Q: The target is the FKBP-type PPIase domain of trigger factor from Leifsonia xyli subsp. xyli.

Target: GDFAQIDLVAEIGGEEVDTAANISYEIGSGELIEGIDEALDTLTAGETTTFEAPLMGGDHEGENAQITVTLNAVKERELP

Starting binder: SKKVERMFNSYMRIIFRQPEFARKFSKASEKKREEFKEEIRKVILKNPGGFFTNLSKAQERLEKLLEEAENQ

Backbone model:
């Protein structure tokens, strides 16, 4: 599938607990945070949305967080 | 620890779904492949609380290591 280039911010109680820029994620793979495929499906490049999901790891693993995702670009998988 | 191993495995799965990284990694020397794995473990051990942050650092480190291998 296609790859999304994304920025992520996780907040709990309005406080940022994790953040990342320019992550490459295969859309539909299920390998990242729950709900991200649905969120990305609502976006075009340059747009941002927020959803809730349980965190995957770290000090807050399993806690429901507000996730803000920004879609920077979509890279198509090029096949010969 | 089990937490570090789970995070390491997750990052490997996420990063190597990208065909260009998988291809470059398979072409790299065994020494370079082990170097990458050690770098990822170091990233996780220094900040086990930041899953997204560590994933971003891991991708950046892989890109740099593979570019260095190609330019030699």
């Amino acid at each position: 599938g296609d790859f999304a280039q994304i920025d992520l911010v996780a907040e709990i109680g309005g406080e940022e607990v994790d953040t990342a820029a320019n992550i490459s994620y295969e859309i539909g793979s299920g390998e990242l945070i729950e709900g991200i495929d649905e969120a990305l499906d609502t976006l075009t490049a340059g747009e941002t949305t927020t959803f809730e999901a349980p965190l995957m790891g770290g000090d807050h693993e399993g806690e429901n967080a507000q996730i803000t995702v920004t879609l920077n670009a979509v890279k198509e998988r090029e096949l010969p | 620890s089990k937490k570090v191993e789970r995070m390491f495995n997750s990052y490997m799965r996420i990063i190597f779904r990208q065909p260009e990284f998988a291809r470059k990694f398979s072409k790299a020397s065994e020494k370079k492949r082990e170097e990458f794995k050690e770098e990822i473990r170091k990233v996780i051990l220094k900040n086990p609380g930041g899953f997204f942050t560590n994933l971003s650092k891991a991708q950046e480190r892989l890109e740099k290591l593979l570019e260095e291998a190609e330019n030699q």

A: All structures and outcomes here are computed, so each verdict reflects a predicted score, not a measured affinity.

Q: Binder Ile14, in helix 1, rests against target Glu31. What does Ile14Tyr do?

A: The mutant scores far below the starting design. No reliable pose emerges, so contacts cannot explain it, though the ring may be too bulky.

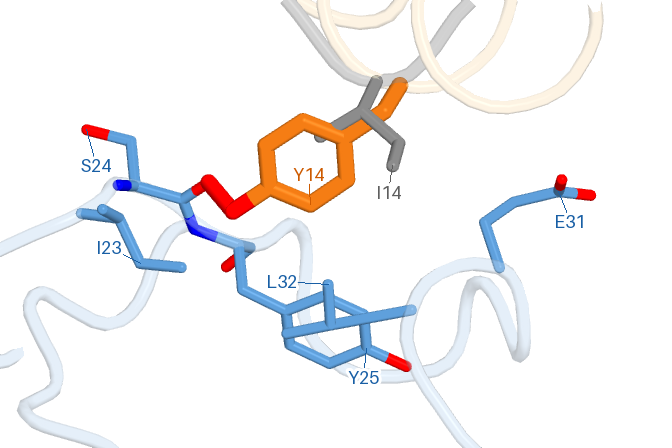
Ile14Tyr near target Glu31 and Leu32, with the old side chain gray, the new one orange and target residues blue. Here and below, any dashes link polar atoms that lie close in one sampled model; the description keeps to bonds found in a majority of the models.

Q: What about Arg61Lys, at a helix 4 position with no lasting target contact?

A: Predicted affinity is essentially unchanged. Lysine also stays off the target, probably making this a neutral swap, although binder Pro19 loses touch with target Arg77.

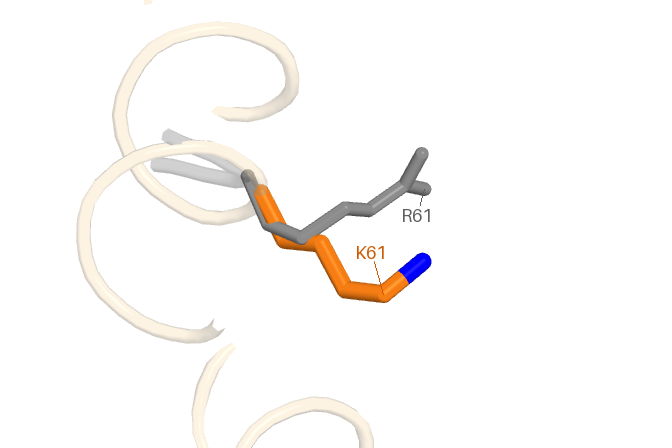
Arg61Lys, with no target residue near enough to draw.

Q: In helix 1, Arg13 and Ile14 touch target Glu31, Arg13 through a salt bridge. Binder Arg17 bridges to target Glu26 and Glu31 and meets Phe3 and Ser29. How do Arg13Lys, Ile14Met and Arg17Tyr fare together?

A: They are far inferior by the score, and the binder cannot be placed reliably. Lost charge pairing may contribute, but no change is isolated.

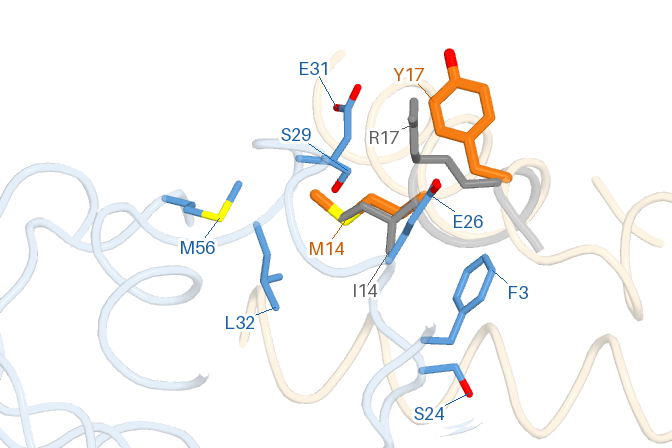
Arg17Tyr and Ile14Met laid onto the incumbent's pose, near target Phe3, Glu26 and Glu31.

Q: And Arg6Tyr, Arg13Leu and Phe51Tyr? The arginines pair with target Glu61 and Glu31, respectively. Phe51, in helix 4, lies against target Met56 and Gly57, its backbone hydrogen-bonded to Asp18.

A: The mutant scores about level, so the incumbent stays. Tyr6 touches target Met56, Leu13 touches target Glu31, and Tyr51 keeps the old contacts. New links from binder Lys3 and Gly49 to target Asp59 may offset the lost salt bridges.

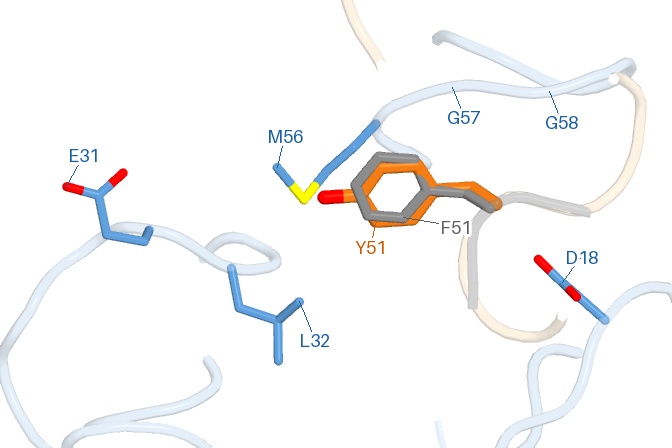
Phe51Tyr beside target Asp18, Met56 and Gly57.

Q: What if Arg13Lys alone alters the residue paired with target Glu31?

A: Predicted affinity holds steady. Lysine touches that glutamate without a salt bridge, suggesting the bridge is dispensable.

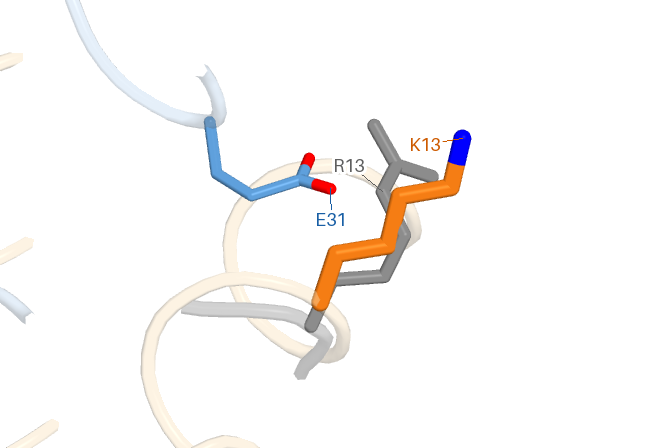
Arg13Lys beside target Glu31.

Q: In helix 4, Thr53 hydrogen-bonds to target Asp18 and Thr19, and Leu55 leans on target Ile23. Glu20, in helix 2, has no stable target partner. What comes of Glu20Gln, Thr53Ser and Leu55Lys?

A: This mutant is expected to be a much weaker binder. It has no dependable pose. A charge beside hydrophobic target Ile23 is a plausible cause, though the other changes may contribute.

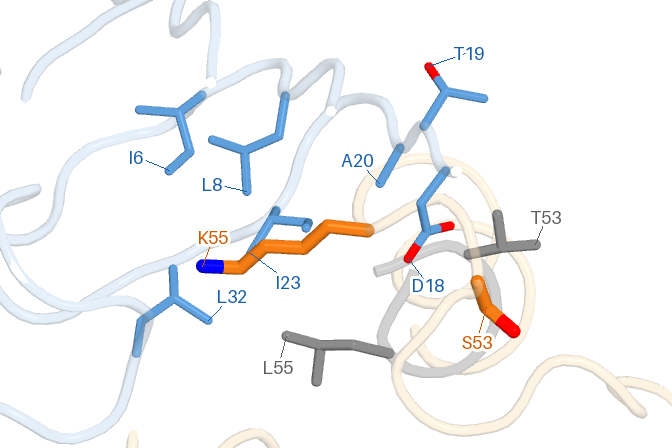
Thr53Ser and Leu55Lys laid onto the incumbent's pose, near target Asp18, Thr19 and Ile23.

Q: Phe52, in helix 4, nestles against target Leu8, Ile33 and Asp18, also bonding to that aspartate through its backbone. How does Phe52Ala compare?

A: It scores about the same and is not kept. Only the backbone bond remains, and the contacts do not explain why losing the ring costs so little.

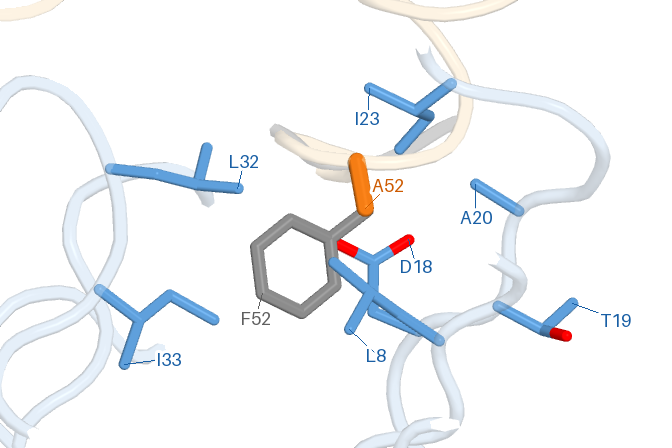
Phe52Ala among target Leu8, Asp18 and Ile33.

Q: Gly50, in the loop before helix 4, only grazes target Asp18. What does Gly50Lys do?

A: Predicted affinity rises, and this mutant becomes the incumbent. Lys50 lies against target Asp18 and hydrogen-bonds to the backbone of Val17. Binder Gly49 gains a backbone bond with target Asp59, and binder Phe52 reaches target Ala10. A long, positive side chain probably helps secure the loop on this acidic surface.

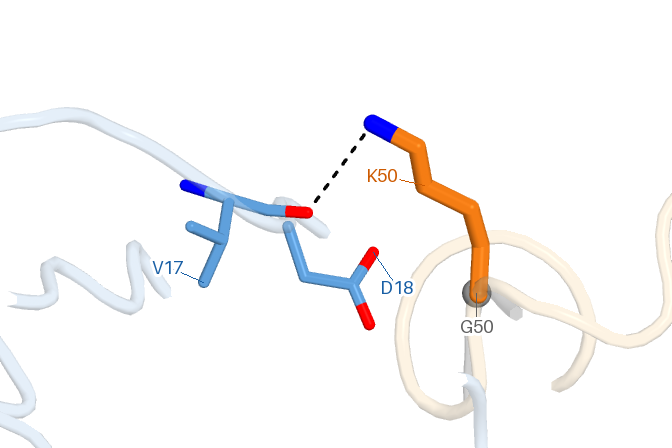
Gly50Lys beside target Val17 and Asp18.

Q: With Lys50 in place, what about Phe51Tyr alone, at the position contacting target Asp18, Met56 and Gly57?

A: It is superior by the score and is carried forward. The contacts are unchanged and offer no explanation. Its earlier showing may reflect the accompanying changes or the absence of Lys50.

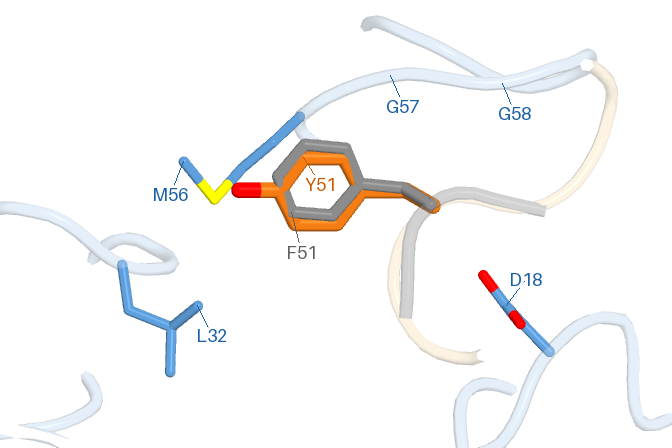
Phe51Tyr near target Asp18, Met56 and Gly57.

Q: Binder Thr53 bonds to target Asp18 and Thr19 through both backbone and side chain. What happens with Thr53Gly?

A: The mutant scores below the incumbent. The backbone bonds survive, but the hydroxyl's bonds vanish. That loss, perhaps with glycine's flexibility in a helix, likely accounts for the drop.

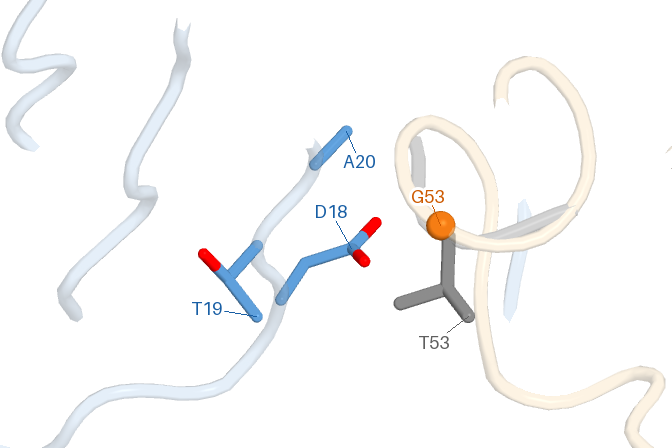
Thr53Gly beside target Asp18, Thr19 and Ala20.

Q: Lys3, in helix 1, touches target Gly58 and pairs with Asp59. Leu45, in helix 3, and Arg61, in helix 4, make no sustained target contact. How about Lys3Arg, Leu45Arg and Arg61Lys?

A: The mutant is expected to be a stronger binder, and all three changes are kept. Arg3 retains the salt bridge, while the others remain off the interface. Arg61Lys was neutral earlier, but the contacts do not reveal which change helps.

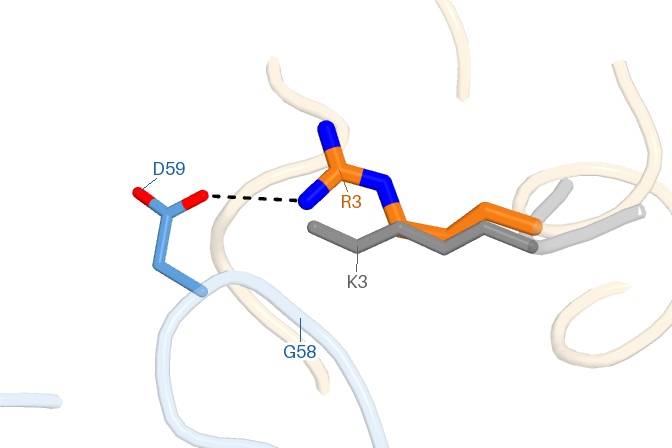
Lys3Arg beside target Gly58 and Asp59.

Q: In the binder's loops, Gln18 touches target Phe3 and bonds to Ser24, Gly49 shares a backbone bond with target Asp59, and Lys50 engages target Val17 and Asp18. What do Gln18Ser, Gly49Tyr and Lys50Tyr do?

A: Predicted affinity falls sharply, with no trustworthy pose. Losing the helpful lysine or a glycine suited to a tight turn could be responsible, but these effects cannot be separated.

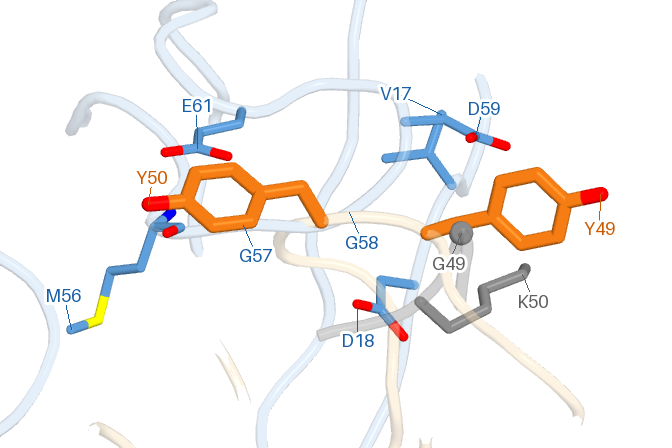
Lys50Tyr and Gly49Tyr laid onto the incumbent's pose, near target Val17, Asp18 and Asp59.

Q: How does Leu55Tyr fare, where the leucine meets target Ile23?

A: It scores far below the incumbent. Tyr55 keeps that contact, reaches target Leu32 and bonds to the backbone of Ser24. However, binder Lys50 loses its bond to target Val17, binder Arg13 loses its packing against target Glu31, and binder Glu20 approaches like-charged target Glu78. The larger ring may shift the whole binder.

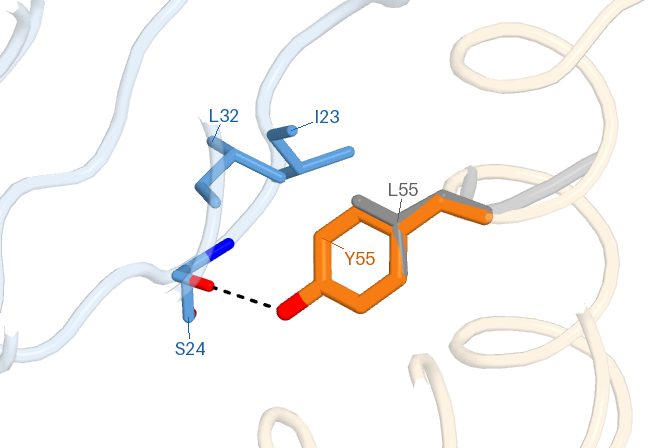
Leu55Tyr beside target Ile23, Ser24 and Leu32.

Q: Binder Arg17 pairs with target Glu26 and Glu31 and touches Phe3 and Ser29. What about Arg17Glu?

A: It is inferior by the score. Glu17 hydrogen-bonds to target Ser29 and the Glu26 backbone, but sits near both glutamates, so repulsion probably replaces attraction. Binder Lys50 also loses its bond to target Val17.

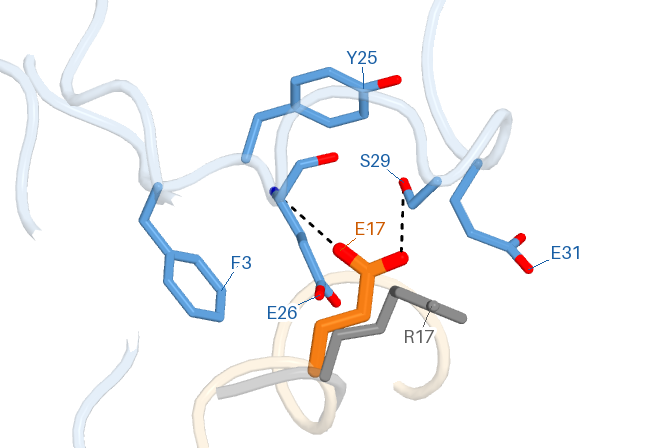
Arg17Glu among target Phe3, Glu26, Ser29 and Glu31.

Q: And Leu55Val, again opposite target Ile23?

A: Predicted affinity falls steeply. Valine still touches that isoleucine, but binder Ser56 slips off target Ala20, while binder Ile14 and Phe52 reach target Leu32. This rearrangement suggests that leucine's shape matters beyond its hydrophobicity, and valine also suits helices less well.

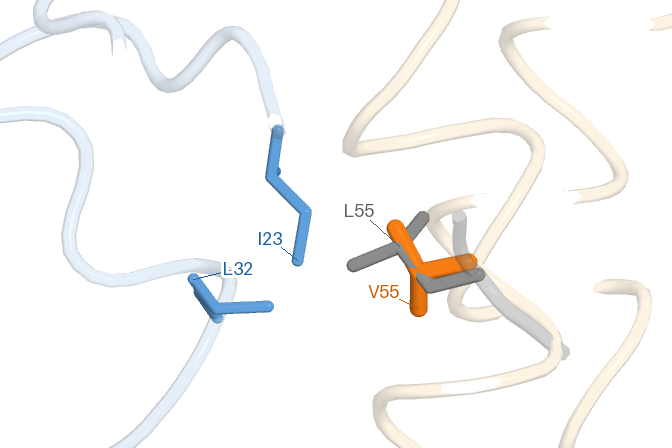
Leu55Val beside target Ile23 and Leu32.

Q: Binder Gln18 meets target Phe3 and Ser24, and binder Tyr51 covers target Met56 and Gly57. Gln59, in helix 4, bonds to the target backbone at Asn22 and Ser24. What follows from Gln18Thr, Tyr51Ala and Gln59His?

A: The mutant is far inferior by the score. Thr18 keeps both partners, Ala51 loses target Met56, and His59 lies against target Ile23 and Ser24 but drops the Asn22 bond. Binder Arg13, Arg17 and Lys50 also shed contacts. Removing the tyrosine ring may matter, though no change is tested alone.

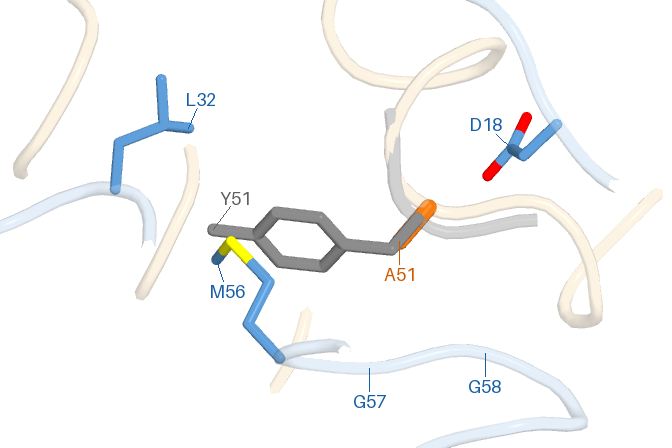
Tyr51Ala near target Asp18, Met56 and Gly57.

Q: Which design is best overall?

A: The incumbent carrying Lys3Arg, Leu45Arg, Gly50Lys, Phe51Tyr and Arg61Lys, which scores far above the start and has a confidently predicted interface.

Its sequence: SKRVERMFNSYMRIIFRQPEFARKFSKASEKKREEFKEEIRKVIRKNPGKYFTNLSKAQEKLEKLLEEAENQ

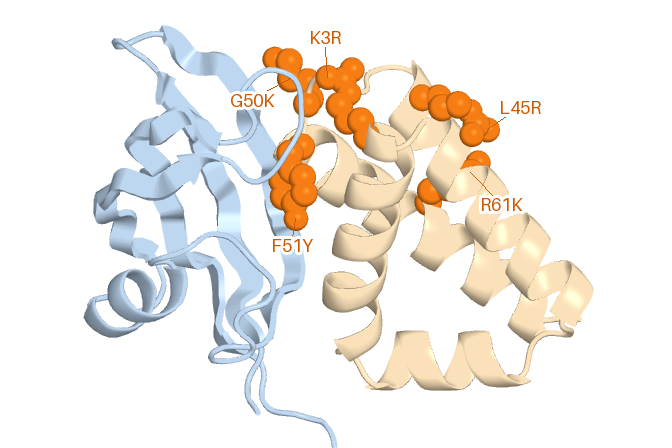
The final complex, with the target pale blue, the binder pale orange and side chains differing from the start as orange spheres.

Q: What does this target want from a binder?

A: The predictions favor an interface built around helix 4 and its preceding loop: lysine at 50 beside target Val17 and Asp18, tyrosine at 51 over target Met56 and Gly57, threonine at 53 bonding to target Asp18 and Thr19, and leucine at 55 against target Ile23. In helix 1, they favor isoleucine at 14 and positive charge facing the target's acidic loops, particularly arginine at 17.

They tolerate lysine at binder position 13 and alanine at 52. They disfavor tyrosine at 14, negative charge at 17, glycine at 53, and either tyrosine or valine at 55, even when the replacement adds contacts.